Student: The target is a TfoX C-terminal domain-containing protein from Alphaproteobacteria, possibly just one domain of it: MPSPVSTIRNLGPAMEAAFARVDINSAEELRDLGADAAYARLLENGQRPHFIGYYVIVMGLQGRPWNDCKGEEKKALRKRFDALKAAHMDVGLSELEKILDEIGVRR

The starting binder is a nanobody: QVQLQESGGGLVQPGGSLRLSCAASGSLDSGFLVGWYRQAPGKQREPVAISFGDGLAAYAEPVKGRFTISRDNAQNKVYLQMNSLKPEDTAVYYCWLEGPFNAPDSWGQGTQVTVSS

Predicted complex (target, then binder):
């Protein structure tokens, strides 16, 4: 039987429901996908980005409490988080870009 | 700059329940994280629960399944429902609000929760 997402450290029923909305329905699926790809799906589905919300997932997949995220590790995770925001929050704008391409408007 | 004030602490027997409230002097907009930390005597302050807005929350393992964080943005309040309390939950509980860009976080003064026979 697949394990619920809420069996992952730091994650509870609310986070489980959020992942279910993006077709991540088990702890095994979330582990296989990895934190960055999973968080990207949340962003593409319109989830508002929060740095702590991101590293809660990263740390949980490592079996660690999120409060262990400090110092150089936290700085590295901040860079990863910022990259995820830059790459994935523009999904709605991607649809606008398709429309602009269809009518030949480009800069 | 946001001031936070906790209430609802007290003495309770093991297995009992308490509901903590935190009143904020400013907006608890869904864009800011709000939560609860606790500090037992002789220990470091530790996270208990964080509300991310949009219905998301994270919980420390010792309280997962027993504590529930909620927020009422219309009243600028956040709550911590604590069920099945254990002596290990004895601590001062602090309301916490994430600071805006480059500003420090805001902390309440704390409310004592004591779980004892």
């Amino acid at each position: 039987m697949p394990s619920p997402v809420s069996t992952i450290r730091n994650l509870g029923p609310a986070m489980e429901a959020a992942f279910a909305r993006v077709d991540i329905n088990s702890a095994e699926e979330l582990r296989d996908l990895g934190a960055d790809a999973a968080y990207a799906r949340l962003l593409e589905n319109g989830q508002r980005p929060h740095f702590i919300g991101y590293y809660v997932i990263v740390m949980g997949l490592q079996g660690r409490p999120w409060n262990d995220c400090k110092g150089e590790e936290k700085k590295a995770l901040r860079k990863r988080f910022d990259a995820l925001k830059a790459a994935h929050m523009d999904v709605g704008l991607s649809e606008l870009e398709k429309i602009l391409d269809e009518i030949g408007v480009r800069r | 700059q946001v001031q936070l004030q906790e209430s609802g602490g007290g003495l309770v027997q093991p297995g009992g329940s308490l509901r903590l409230s935190c009143a904020a002097s400013g907006s608890l907009d869904s864009g800011f994280l709000v939560g609860w930390y606790r500090q037992a005597p002789g220990k470091q302050r530790e996270p208990v629960a964080i509300s991310f807005g949009d219905g998301l929350a994270a919980y420390a393992e010792p309280v997962k399944g027993r504590f529930t964080i909620s927020r009422d943005n219309a009243q600028n309040k956040v709550y911590l429902q604590m069920n099945s309390l254990k002596p290990e939950d004895t601590a001062v509980y602090y309301c916490w609000l994430e600071g805006p860009f480059n500003a420090p976080d805001s902390w309440g003064q704390g409310t004592q929760v004591t779980v004892s026979s």

Which site are we looking at?

Tutor: On the target, it takes in S6, T7, A14, M15, A18, I52, G53, V56, W66 and N67 in helices, and I8 through G12, Q47, R48 and H50 in loops. Numbering runs sequentially along each chain, with no antibody scheme. Every structure and effect on binding here is a model's prediction, not a measurement. Each step mutates the parent, meaning the best design so far.

Student: The first step is L56Y, in the binder's CDR2. The starting design has no reliable pose, so the leucine's contacts are unknown. For binding, is this an upgrade or a downgrade?

Tutor: A predicted downgrade. With the larger, aromatic side chain the placement is still uncertain, so contacts cannot explain it. L56 stays.

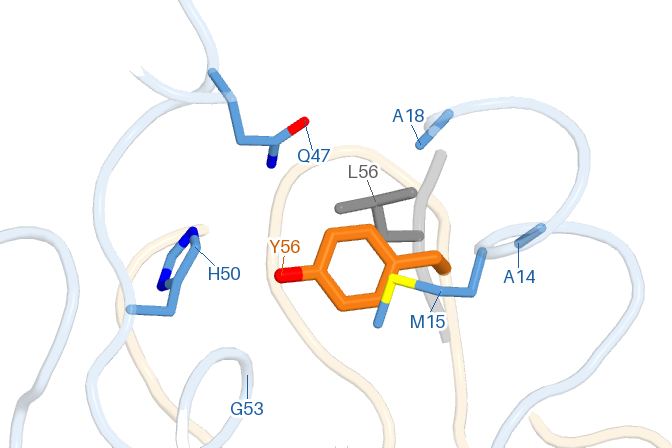
L56Y, with the old side chain in gray, the new one in orange, and target residues A14, M15, A18, Q47, H50 and G53 in blue. In every panel, a dashed line is a polar contact in that particular model; the description keeps to bonds found in a majority of the models.

Student: L56A cuts the same leucine down to a methyl group. How does that affect the favourability of binding?

Tutor: It is computed to go down, again without a settled pose. Since both tyrosine and alanine lose to leucine, the position may prefer a medium-sized, nonaromatic side chain.

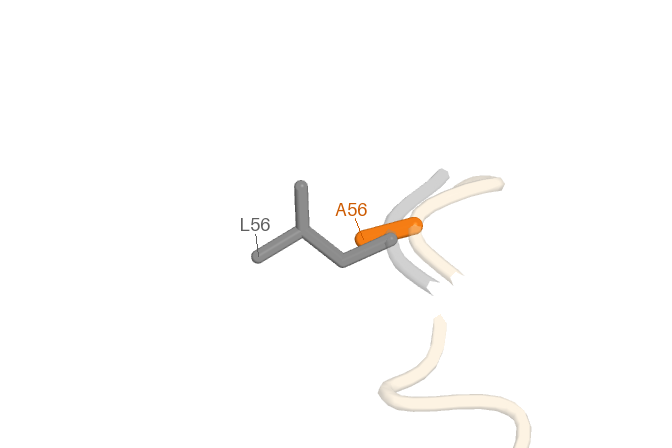
L56A, with the parent laid onto the variant's pose and no target residue near enough to draw.

Student: G55T changes the neighbouring CDR2 glycine, whose contacts are also unknown. In short, what is the expected effect?

Tutor: It is expected to diminish binding, and no clear pose emerges. Glycine allows backbone shapes that branched threonine resists, which might matter in this loop. The parent is unchanged.

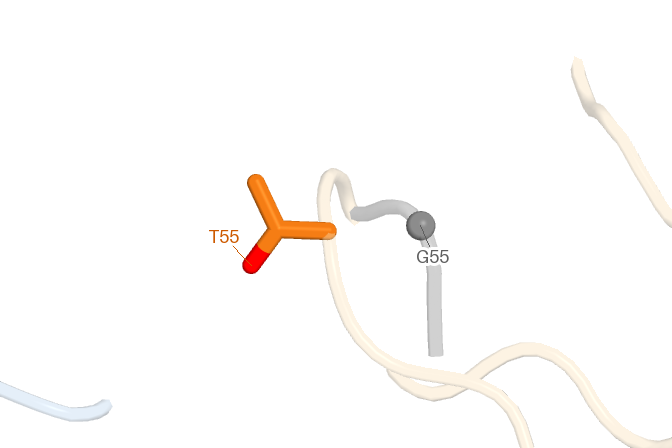
G55T, with no target residue close enough to show.

Student: D54V replaces a CDR2 acid, likewise without known partners, with a hydrophobic residue. What happens to binding?

Tutor: It deteriorates in the prediction. The model still cannot place the binder with confidence, so I have no interface explanation. D54 stays.

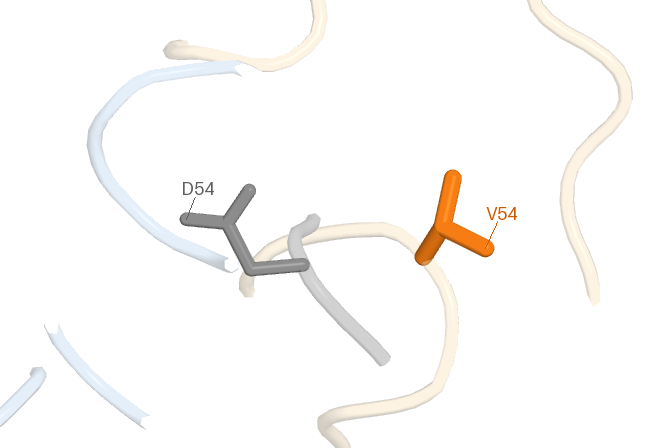
D54V, with the parent superimposed on the variant's pose and no target residue in range.

Student: G99R puts a long, positive side chain in CDR3, where the glycine has no assignable contacts. Would it be worth keeping?

Tutor: Yes, predicted binding improves, and this becomes the parent. There is now a pose clear enough to read contacts from, yet R99 makes no consistent contact with the target. The benefit may be indirect, perhaps because replacing glycine limits the shapes CDR3 can take.

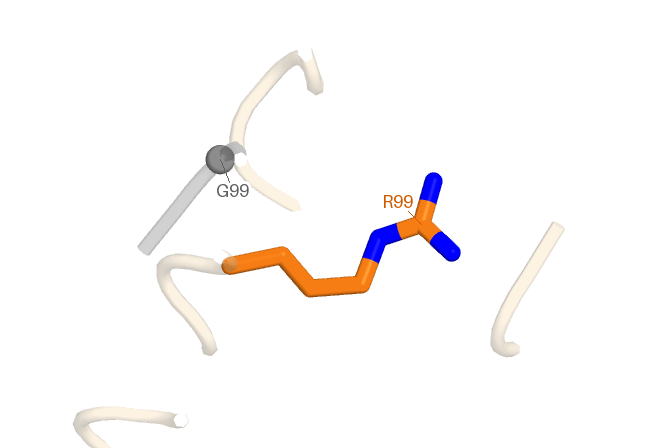
G99R, with no target residue near enough to draw.

Student: In this parent, L33 of CDR1 rests against target H50 and I52. Is L33M an upgrade or a downgrade?

Tutor: A large downgrade in the model, and the pose becomes unreliable. Methionine is also hydrophobic, but longer and more flexible, so I suspect that shape matters here as well as greasiness. We keep the leucine.

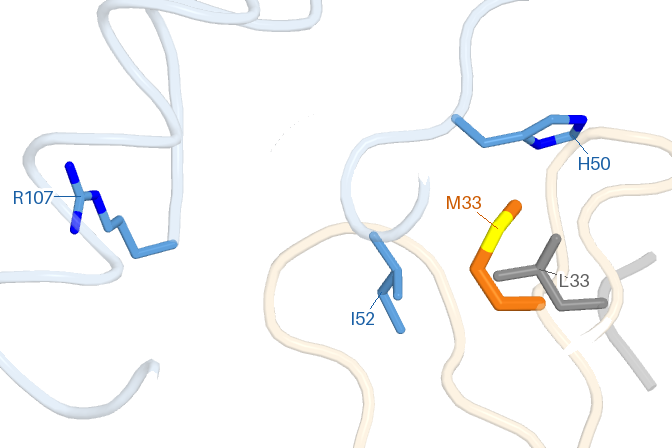
L33M, shown with target H50, I52 and R107.

Student: Binder A57, in CDR2, only grazes target A14 and M15. What does A57Y do to the favourability of binding?

Tutor: The predicted favourability drops sharply, with no dependable pose left. A light contact need not mean spare room, and the tyrosine ring may be too bulky beside that target helix. A57 stays.

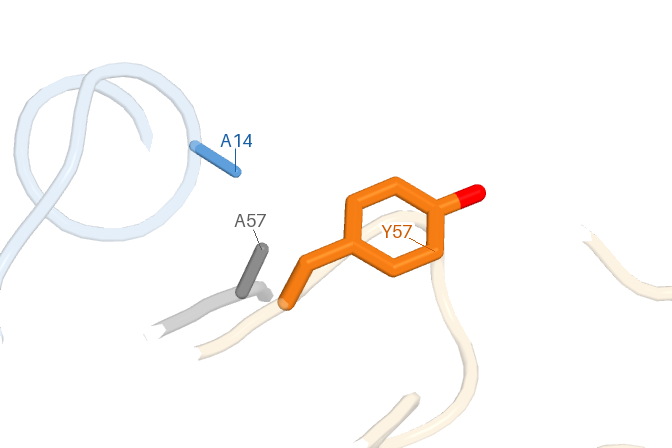
A57Y, shown with target A14.

Student: Binder L56 now has identifiable partners, lying against target M15, A18 and Q47. What is the expected effect of L56M?

Tutor: It is expected to enhance binding, so it joins G99R in the parent. M56 meets the same target residues, and its unbranched, flexible chain may simply settle over them more comfortably. That would fit alanine being too short and tyrosine too bulky or rigid, although those mutations were made in a parent without R99.

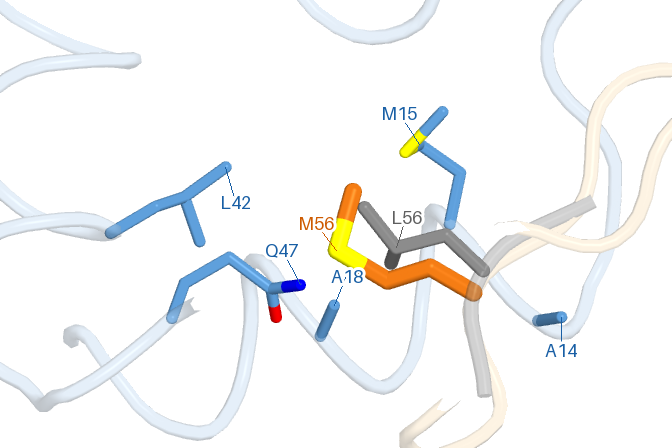
L56M, shown with target A14, M15, A18, L42 and Q47.

Student: A103, in CDR3, has no lasting contact with the target. What happens when the binder carries A103K?

Tutor: Predicted binding stays about level. The lysine finds no regular partner either, which is probably why its charge matters little. It is not carried forward.

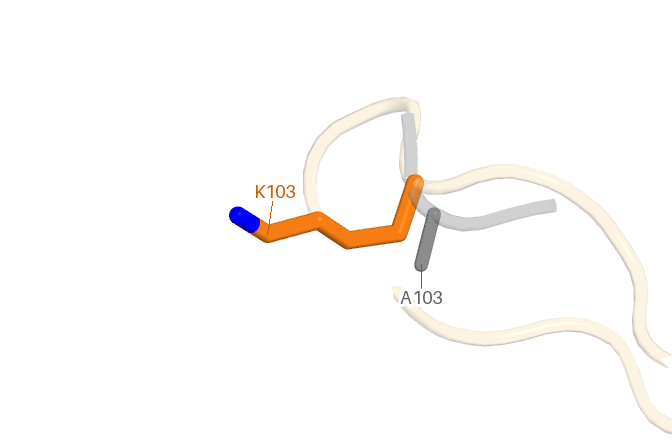
A103K, with no target residue within drawing range.

Student: P100 is another CDR3 residue with no stable target contact. Would P100E be worth adopting?

Tutor: No, modelled binding declines steeply. The glutamate only brushes target R48, while the salt bridge between binder D29 and that arginine is lost. Removing proline may loosen the loop, or the new acid may disturb the arrangement around the arginine. Adding a negative charge near a positive one does not guarantee a gain.

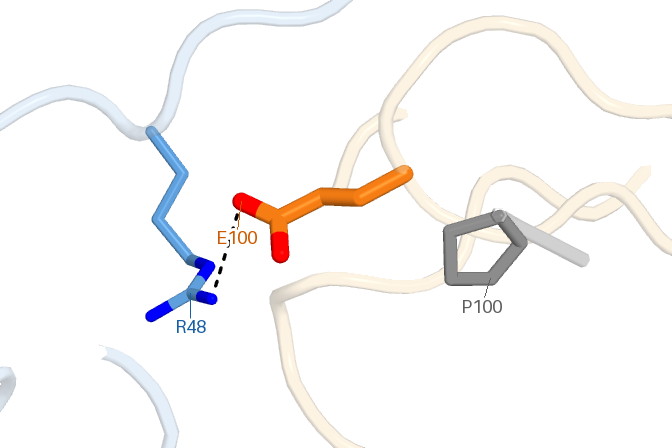
P100E, shown with target R48.

Student: Binder N102, in the same loop, also has no consistent partner on the target. Is N102E an upgrade or a downgrade?

Tutor: A computed downgrade, so N102 stays. The glutamate gains no steady contact, and binder S30 loses its hydrogen bond to target R48. As in the previous step, an acid in CDR3 comes with a lost CDR1 interaction, which suggests that the two loops influence each other.

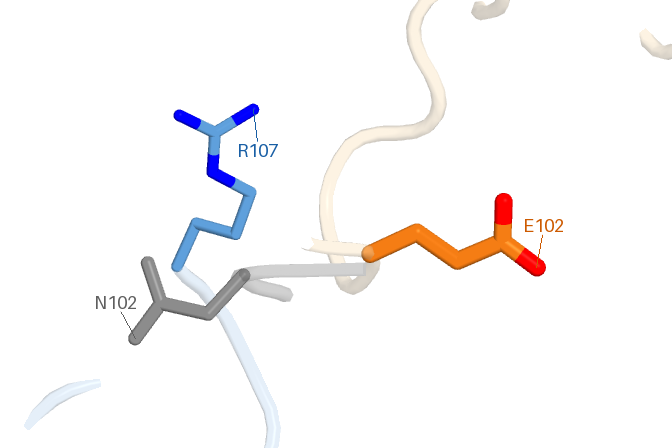
N102E, shown with target R107 and with the parent laid onto the variant's pose.

Student: Binder D54 lightly touches target R21, Q47 and R48. D54E keeps the charge and adds one carbon. How is the favourability of binding affected?

Tutor: It is predicted to fall a long way, and the binder's placement turns uncertain. Charge alone seems insufficient. Aspartate's shorter reach may suit the space, or help shape the CDR2 turn, so the parent keeps it.

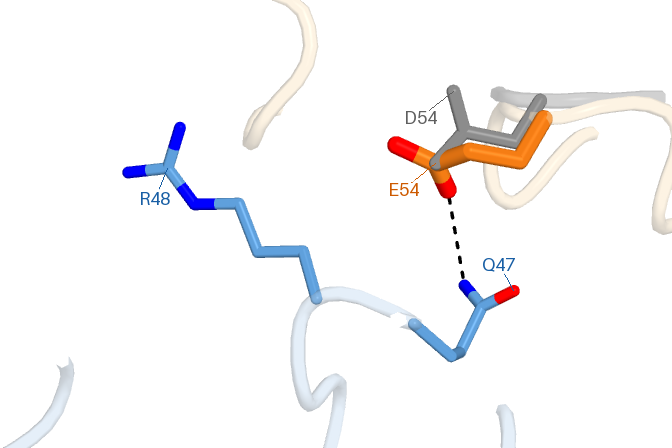
D54E, shown with target Q47 and R48.

Student: D54V comes up again, now in a parent where the aspartate skims those same target residues. What effect is expected this time?

Tutor: It is expected to diminish binding greatly, leaving no trustworthy pose. Valine thus loses in both backgrounds. Together with the glutamate result, this suggests a need for a side chain both short and polar, though such faint contacts do not account for the size of the losses.

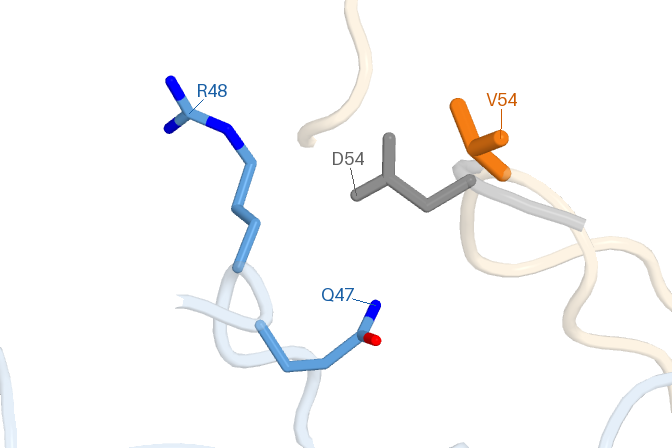
D54V, shown with target Q47 and R48.

Student: Binder L33 still sits against target H50 and I52. What happens to binding with the shorter side chain of L33V?

Tutor: It improves in the prediction, and the parent now carries L33V, L56M and G99R. V33 keeps the contact with target I52 but gives up target H50. Elsewhere, binder I50 gains packing against target I52 while binder W96 loses it, and binder E61 gains a hydrogen bond to the backbone of target N10. The smaller residue may let the whole binder seat a little differently, which also fits the poor result with the longer methionine.

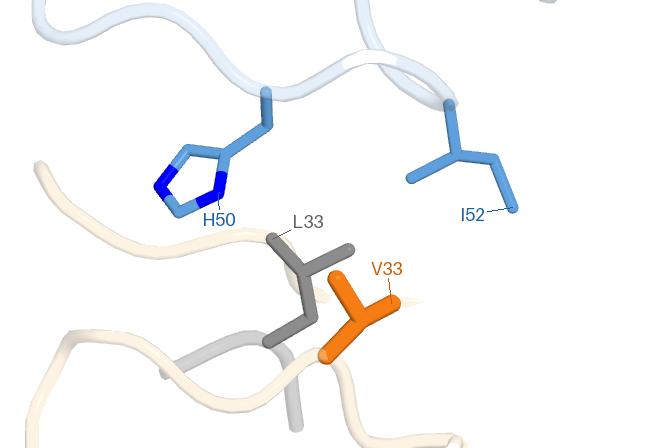
L33V, shown with target H50 and I52.

Student: Binder I50, in CDR2, now presses on target I52 and W66. Would I50V be worth keeping?

Tutor: Not especially; computed binding barely changes. Valine reaches both of the same target residues, so the extra carbon appears dispensable. The parent retains isoleucine.

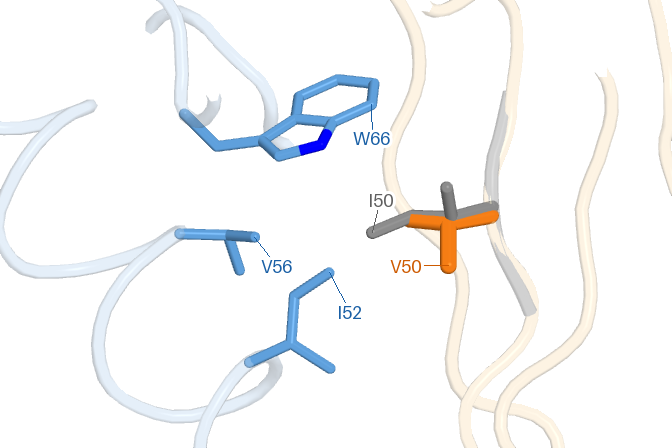
I50V, shown with target I52, V56 and W66.

Student: I50F instead puts a ring where that isoleucine meets target I52 and W66. Upgrade or downgrade?

Tutor: A severe predicted downgrade, with no well-defined pose. Since isoleucine and valine both fit, the likely cause is too much bulk for the space against those target side chains. It is not kept.

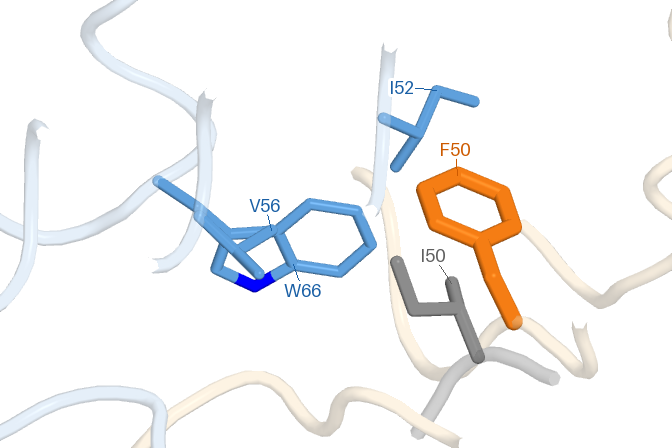
I50F, shown with target I52, V56 and W66.

Student: Binder F52, in CDR2, nestles among target M15, H50, I52, G53 and V56, and its backbone hydrogen-bonds to target H50. How does F52Q affect the favourability of binding?

Tutor: It goes down heavily in the model, and the pose can no longer be trusted. Glutamine could in principle make the same backbone bond, so the loss probably comes from replacing a broad hydrophobic ring with a polar amide in a largely nonpolar patch. F52 stays.

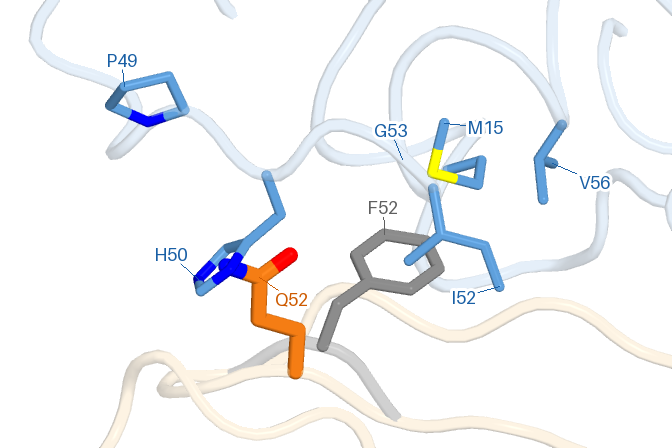
F52Q, with the variant laid onto the parent's pose beside target M15, P49, H50, I52, G53 and V56.

Student: Which design is best overall?

Tutor: The one carrying L33V, L56M and G99R. It is predicted to bind far better than the start, and its interface is modelled with confidence. Its sequence is: QVQLQESGGGLVQPGGSLRLSCAASGSLDSGFVVGWYRQAPGKQREPVAISFGDGMAAYAEPVKGRFTISRDNAQNKVYLQMNSLKPEDTAVYYCWLERPFNAPDSWGQGTQVTVSS

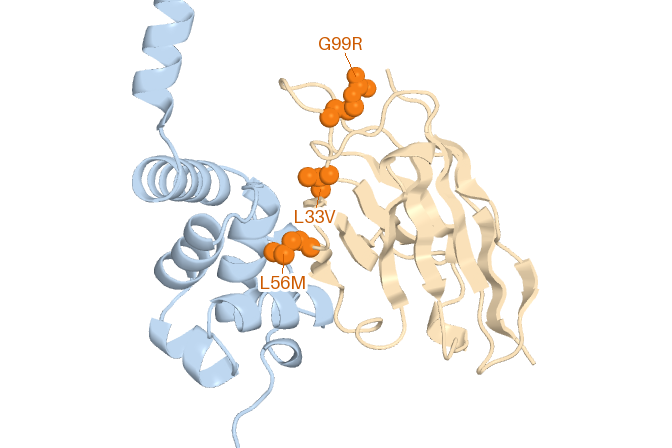
The whole final complex, with the target in pale blue, the binder in pale orange, and the side chains changed by L33V, L56M and G99R as orange spheres.

Student: So what does this target want from a binder?

Tutor: The predictions favour a closely fitted hydrophobic centre, built mainly from CDR2. They favour an aromatic ring at binder position 52, between target M15 and the stretch from H50 to V56, and a flexible methionine at binder position 56, over target M15, A18 and Q47. Compact, branched residues suit the area around target I52: valine at binder position 33, and isoleucine or valine at 50. Binder A58 extends the packing to target V56 and W66, and the binder's framework P47 to target W66 and N67.

Polar contacts surround this centre. Binder S30 hydrogen-bonds to target R48. The backbone of target N10 bonds to the backbone of binder Y59 and to framework residue E61. Binder K64, also in the framework, bonds to the backbone of target S6, I8 and L11 and lies against target G12. These residues, like P47 and A58, are never mutated here, so their roles rest on the modelled structure alone.

On the binder, the predictions also favour keeping D54, R99, P100, N102 and, more tentatively, G55, although direct contacts explain little of that. They argue against large rings at 50, 56 or 57, alanine at 56, methionine at 33, a polar amide at 52, and glutamate at 100 or 102.